# Side-chain swaps in a minibinder against GreA

The target is the bacterial transcription elongation factor GreA.

Target sequence: MFKQAIGRLEKELQALEREYRHELPKEIKRALAMGDLRENAEYHAALERQSYVKAKIGQLKKRLGEISMIRLDALPKDRVGLGSTVVLYDLNEEREIRYELVFAEDTDVPRGHISITSPIGKGLAGRREGEQVTIQVPSGVKRFEILSLQTVHQKEDAVPASHDEEE

Starting binder sequence: SREERRERALRTFELLRRYYRYNVRRGGRGSPEASGRFRAVLEAQVAGLDPEEREFLLEFAMAAAEDDPEWDQAIDAIREVLSQ

Predicted complex (target, then binder):
């Protein structure tokens, strides 16, 4: 999880830095050669893109710094934490649910990525595989059994054969 | 009360059975790792039970083995842990 997340952020950062340092200056220089800059849509679009890219680079660098400060040896190896994937049995609905615990910025509810700081994320944090947890949510009380837990450490020990395919 | 102890033991049994079905039967049947994880969960659950609840748990587990042959492997672990 963290290793893959760092890799994805570094790739995105590298692409944006290339755009900011090499591509956008060329576009701006070309637009400047075209005459009246006040009405030049290409010039204004390039400037807007440049501002966005610069802000995004700053955001990604801050994000990478925050993730780099998280020490993997300080994360629990056998307890639910950031980057953990869990399979729960919902005792209220009597069905299995799969979640991955992520930062709030990486939330993707349709894919089961929930924030470590959400009510469910907070209730699961620090719990072990095989525990039953009771979590207070706005809609009432939810009861779950943790059927399966895979922490960041356990994911890095696994050798993915075909996990590069998207579903 | 005895009824409350029986109910608590039943909930513990159901938790252990769901865990066993998911982890031993589906993903790692017969592996030492899956068996070790089940035993760790079993030990944690049993630690919170009093002797009467443990007797009920064993009764539920034995009864389930008659209807679920794959559960047989769990019986030895349950007896071993309960003897502690």
């Amino acid at each position: 999880m963290f290793k893959q997340a760092i890799g994805r952020l570094e790739k995105e950062l590298q692409a944006l830095e290339r755009e900011y340092r090499h591509e956008l200056p060329k576009e701006i220089k070309r637009a400047l050669a075209m005459g009246d800059l006040r009405e030049n849509a290409e010039y204004h679009a390039a400037l807007e893109r440049q501002s966005y890219v610069k802000a995004k680079i700053g955001q990604l660098k801050k994000r990478l710094g925050e993730i780099s400060m998280i020490r993997l040896d300080a994360l629990p190896k056998d307890r639910v934490g950031l980057g953990s994937t869990v399979v729960l049995y919902d005792l209220n609905e009597e069905r299995e649910i799969r979640y991955e615990l992520v930062f709030a910025e990486d939330t993707d509810v349709p894919r089961g990525h929930i924030s470590i700081t959400s009510p469910i994320g907070k209730g699961l944090a620090g719990r072990r595989e095989g525990e039953q947890v009771t979590i207070q949510v706005p809609s009432g009380v939810k009861r779950f059994e943790i059927l399966s837990l895979q922490t960041v450490h356990q994911k890095e020990d696994a050798v993915p054969a075909s996990h590069d395919e998207e579903e | 009360s005895r009824e409350e102890r029986r109910e608590r033991a039943l909930r513990t049994f159901e938790l252990l059975r769901r865990y066993y079905r998911y982890n031993v039967r589906r993903g790692g049947r017969g592996s030492p790792e899956a068996s070790g994880r089940f035993r760790a969960v079993l030990e944690a659950q049993v630690a919170g039970l009093d002797p009467e609840e443990r007797e009920f748990l064993l009764e539920f587990a034995m009864a389930a083995a008659e209807d679920d042959p794959e559960w047989d492997q769990a019986i030895d672990a349950i007896r071993e842990v309960l003897s502690q």

All structures here are models of the binder with its target, and all binding outcomes are predicted from them rather than measured.

## Y19Q

Problem: What happens when Tyr19, in the binder's first helix, becomes a smaller, polar glutamine?

Solution: Computed binding goes down. Tyr19 rests against the target's Glu129, Gly130 and Leu147, and glutamine probably cannot cover that surface as well. The variant has no reliable placement on the target, and the starting design stays.

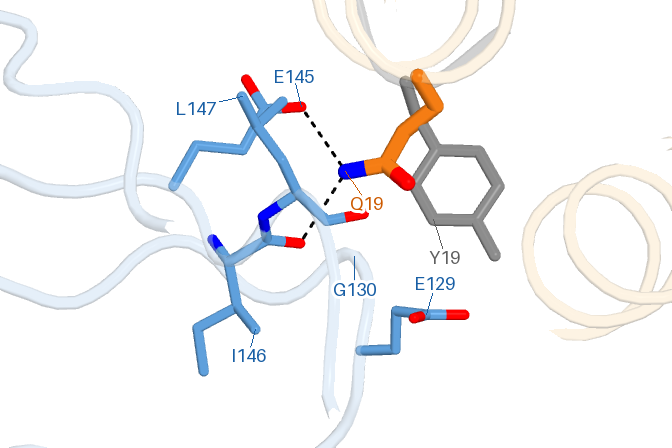
Y19Q, with the old side chain in gray, the new one in orange and target residues, including Glu129, Gly130 and Leu147, in blue. Dashes in these pictures mark polar contacts in a single prediction; some don't hold up in repeat predictions, and the text doesn't count them.

## R37M

Problem: How does the binder fare with an uncharged methionine replacing Arg37 in its second helix?

Solution: The modelled interaction gets much weaker. Arg37 only grazes the target's Glu129, but its positive charge may still matter near that acid. Methionine's contacts are unknown because the variant's pose is uncertain.

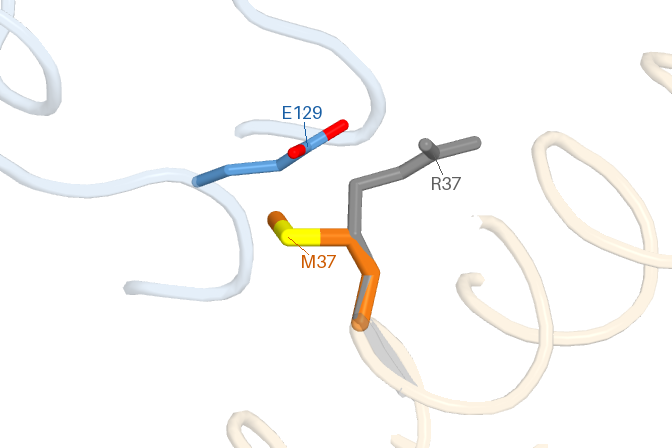
R37M near target Glu129, with the variant laid onto the earlier pose.

## R18Y

Problem: What does an aromatic tyrosine do in place of the first helix's Arg18?

Solution: The swap is predicted to be very harmful. Arg18 lies against the target's Tyr89 and forms a salt bridge with its Glu145. The variant cannot be placed with confidence, but losing that charge pair is a likely cause.

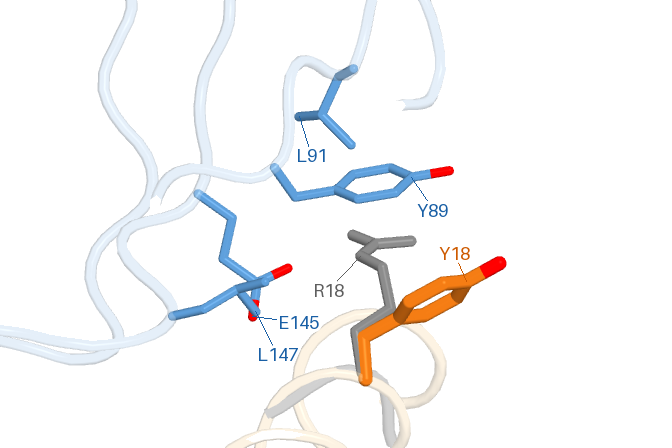
R18Y laid onto the earlier pose, beside target Tyr89 and Glu145.

## R37K

Problem: What if the binder's Arg37 becomes lysine, which is shorter and also positive?

Solution: Computed binding goes up, making this the best design so far, and Lys37 is carried forward. Like arginine, lysine only brushes the target's Glu129, so these contacts do not explain the gain. The contrast with methionine suggests that positive charge suits the position.

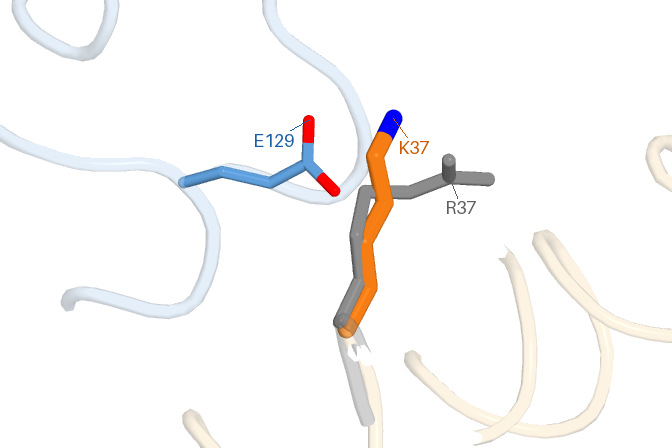
R37K beside target Glu129.

## R26S

Problem: How does shortening Arg26 to serine in the first helix affect the Lys37 design?

Solution: The modelled interaction gets weaker. Arg26 pairs with the target's Glu96 in the starting design, but in this background neither it nor serine holds a lasting contact. A looser electrostatic attraction may be what is lost.

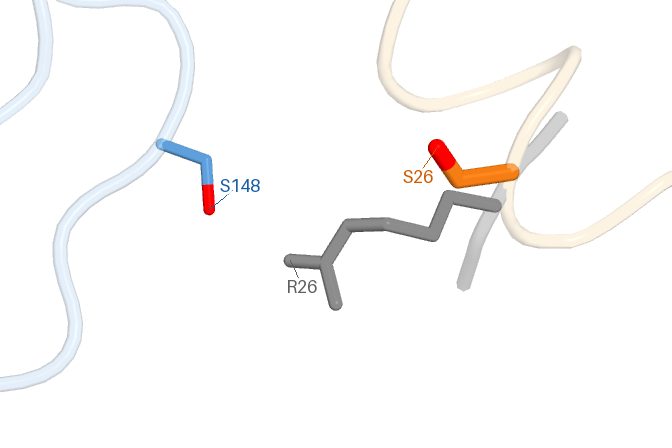
R26S near target Ser148.

## Y19W

Problem: What follows when the binder's Tyr19 grows into tryptophan?

Solution: Computed binding drops sharply. In the best design so far, Tyr19 hydrogen-bonds to the target's Glu129 and covers that residue, Gly130 and Leu147. Tryptophan keeps most of this and adds a hydrogen bond to the Leu147 backbone, but loses Gly130. A close fit over the glycine may matter more than the added bond.

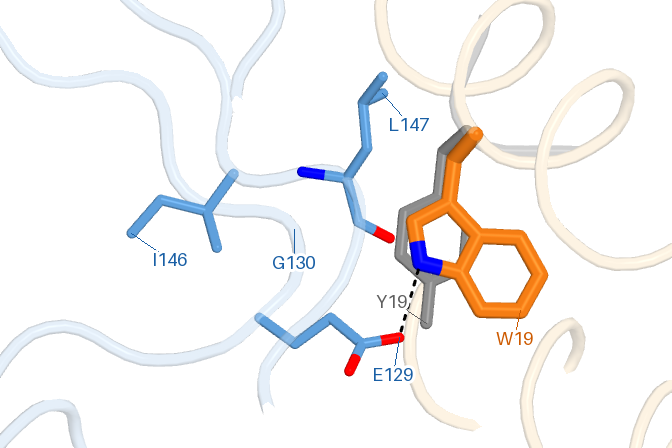
Y19W among target Glu129, Gly130 and Leu147.

## R26G

Problem: What is the effect of removing the binder's Arg26 side chain with a swap to glycine?

Solution: It is predicted to be harmful. Neither residue touches the target consistently, so direct contacts offer no explanation. Like serine, glycine removes a positive charge and favors a helix less than arginine does, and either effect could contribute.

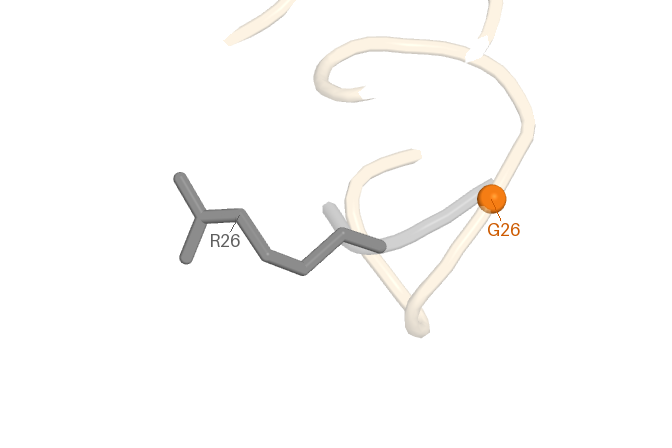
R26G, with the old binder laid onto the new pose and no target residue close enough to draw.

## V41R

Problem: How does a long, charged arginine fare in place of Val41 in the second helix?

Solution: The modelled interaction becomes far weaker. Val41 sits against the target's Gly130, where the absence of a side chain allows a close approach. Arginine is plausibly too bulky for that spot, although the variant's pose is too uncertain to show it.

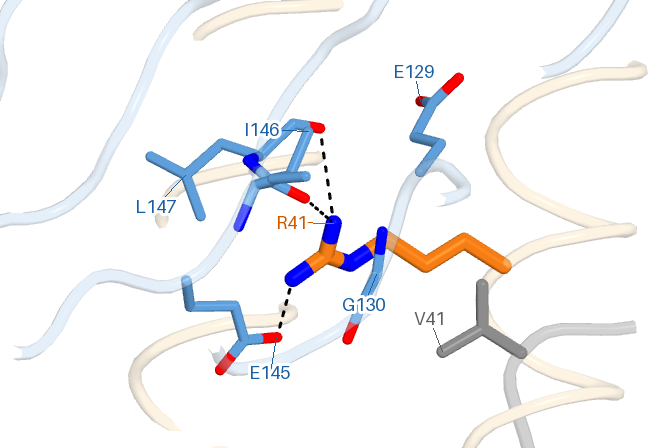
V41R near target Glu129, Gly130 and Leu147.

## R18E

Problem: What does reversing the charge of the binder's Arg18 do?

Solution: Computed binding falls steeply, and no dependable pose emerges. Glutamate would put a negative charge beside the target's Glu145, probably turning arginine's salt bridge into a repulsion.

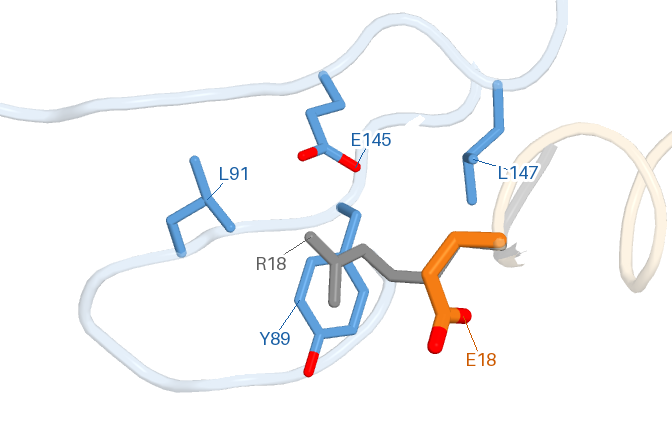
R18E laid onto the earlier pose, near target Tyr89 and Glu145.

## A44R

Problem: How does a long, charged arginine fare in place of Ala44 in the second helix?

Solution: The modelled interaction gets stronger, and Arg44 joins Lys37 in the best design so far. Alanine makes no lasting contact, whereas arginine lies along the target's Arg128 and hydrogen-bonds to the backbone of its Glu129. These gains appear to outweigh the cost of bringing two positive charges together.

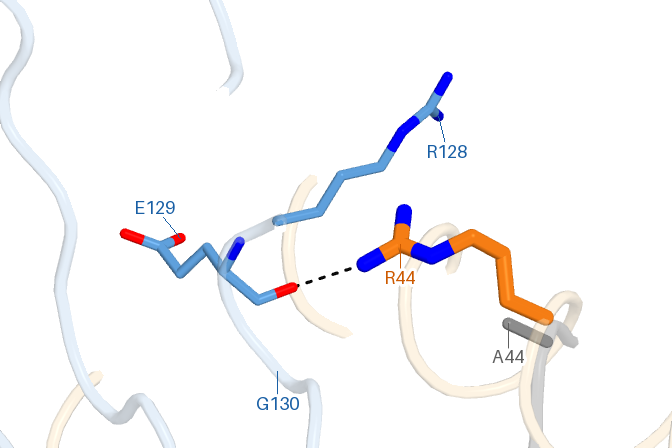
A44R beside target Arg128, Glu129 and Gly130.

## Y22I

Problem: What happens when a branched isoleucine replaces Tyr22 in the first helix?

Solution: Computed binding goes down a long way. Tyr22 spans Val87, Glu96, Leu147 and Ser148 on the target's strands, while isoleucine reaches only Leu147. The binder's Arg18 also comes to touch Leu147, but apparently cannot make up for the lost coverage.

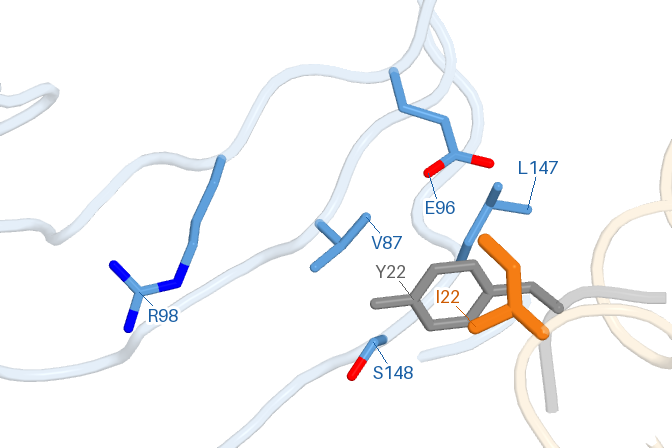
Y22I facing target Val87, Glu96, Leu147 and Ser148.

## G27Y

Problem: What comes of replacing Gly27, in the first helix, with tyrosine?

Solution: The swap is predicted to be helpful, and Tyr27 is carried forward with Lys37 and Arg44. Neither glycine nor tyrosine keeps contact with the target, so the effect may be indirect, perhaps through the shape or stability of the helix.

Nearby, the binder's Arg25 takes over a salt bridge to target Glu96, which Arg26 makes in the A44R variant. The binder's Tyr22 also loses touch with Glu96, and its Asn23 gives up a hydrogen bond to the target's Leu147 backbone.

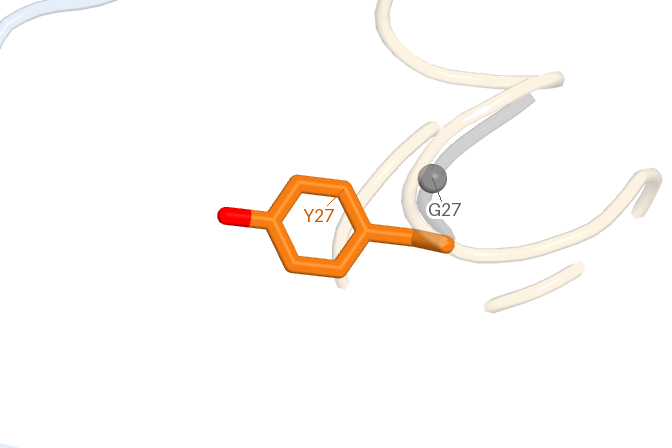
G27Y, with no target residue near enough to draw.

## S35A

Problem: How does the design respond when Ser35 in the second helix becomes alanine?

Solution: Computed binding is essentially unchanged, which fits a position where neither side chain engages the target. The best design so far keeps serine.

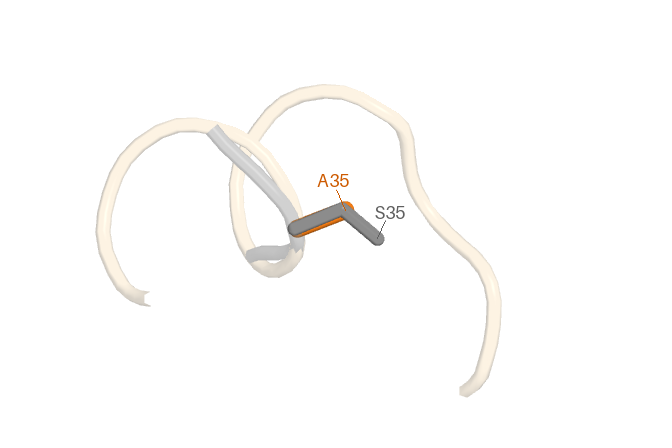
S35A, with no target residue within drawing range.

## R18Q

Problem: What if the binder's Arg18 becomes a polar but neutral glutamine?

Solution: The modelled interaction weakens greatly. Glutamine still touches the target's Tyr89 and Glu145, and the binder's Tyr22 regains target Glu96, but the salt bridge is gone. Together with R18Y and R18E, this points to a need for positive charge here.

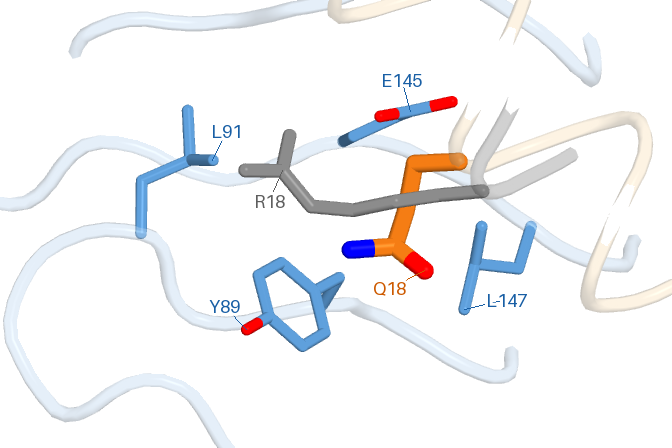
R18Q beside target Tyr89 and Glu145.

## R44M

Problem: What does methionine, long but uncharged, do in place of the binder's Arg44?

Solution: It is predicted to be very harmful. Methionine's side chain cannot donate the hydrogen bond that arginine makes to the target's Glu129 backbone. That may explain the loss, though the variant's placement is unreliable.

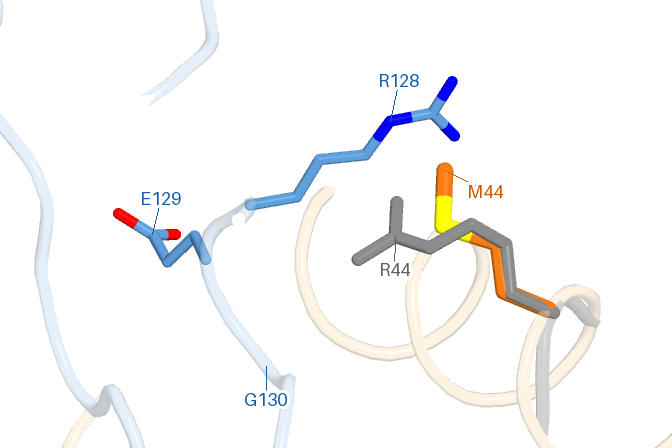
R44M laid onto the earlier pose, near target Arg128, Glu129 and Gly130.

## Y22R

Problem: What is the result of trading the binder's Tyr22 for arginine?

Solution: Computed binding goes down sharply. Arginine keeps the contacts with target Val87 and Leu147 and adds a salt bridge to Glu96, but loses Ser148. As with isoleucine, the likely lesson is that a broad, flat ring fits this patch better.

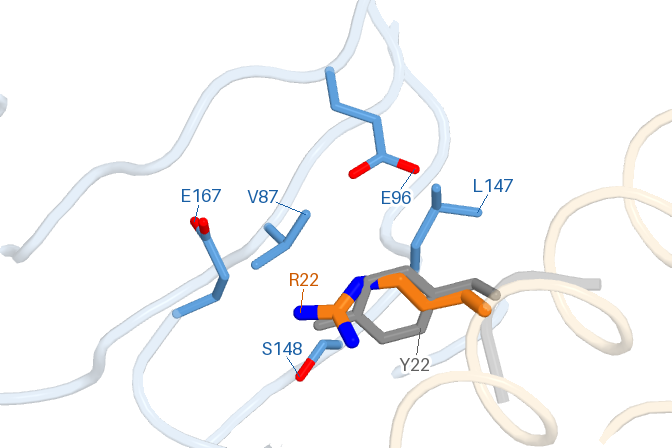
Y22R facing target Val87, Glu96, Leu147 and Ser148.

## Y19E

Problem: How does an acidic glutamate fare in place of the binder's Tyr19?

Solution: The modelled interaction gets much weaker, with no trustworthy pose. The swap removes the ring that covers the target's Gly130 and Leu147, and the new charge probably repels Glu129, tyrosine's hydrogen-bond partner.

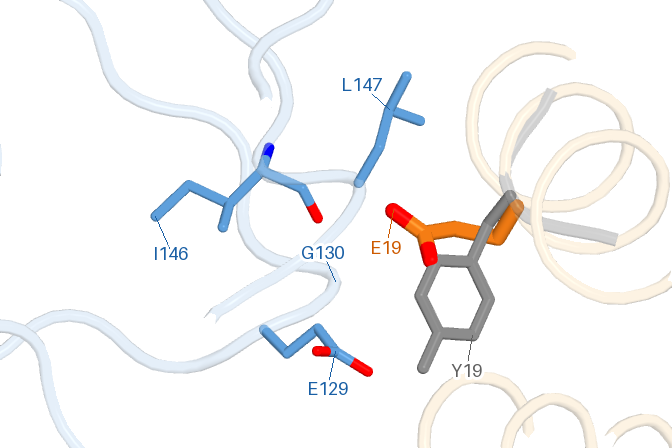
Y19E laid onto the earlier pose, near target Glu129, Gly130 and Leu147.

## The design with G27Y, R37K and A44R

The best design overall carries these three swaps, and its computed binding is far stronger than that of the start.

Final sequence: SREERRERALRTFELLRRYYRYNVRRYGRGSPEASGKFRAVLERQVAGLDPEEREFLLEFAMAAAEDDPEWDQAIDAIREVLSQ

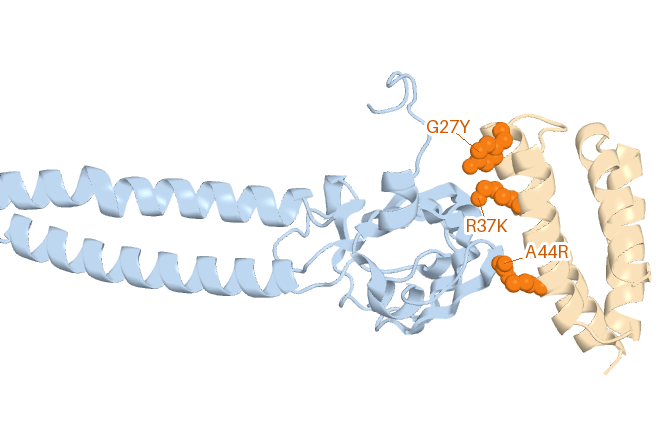
The final complex, with the target in pale blue, the binder in pale orange and side chains that differ from the start as orange spheres.

## What GreA wants from a binder

On the binder's first helix, the predictions favor a positive charge and two tyrosines. Arg18 pairs with target Glu145, Tyr19 fits over target Glu129, Gly130 and Leu147, and Tyr22 covers target Val87, Leu147 and Ser148. The binder's Leu15 adds packing and its Arg25 pairs with target Glu96, though no swap tests either.

On the second helix, they favor a compact Val41 against target Gly130, with positive side chains on either side. In the final model, Lys37 forms a salt bridge with target Glu129, while Arg44 and the untested Gln45 hydrogen-bond to the target backbone at Glu129 and Gly130, respectively. The binder's Arg26 and Tyr27 are also preferred, despite making no lasting contact in that model.

The predictions argue against removing the positive charge at binder positions 18, 26, 37 or 44, putting a long, charged residue at 41, or replacing Tyr19 or Tyr22, even when the replacement offers a new hydrogen bond or salt bridge.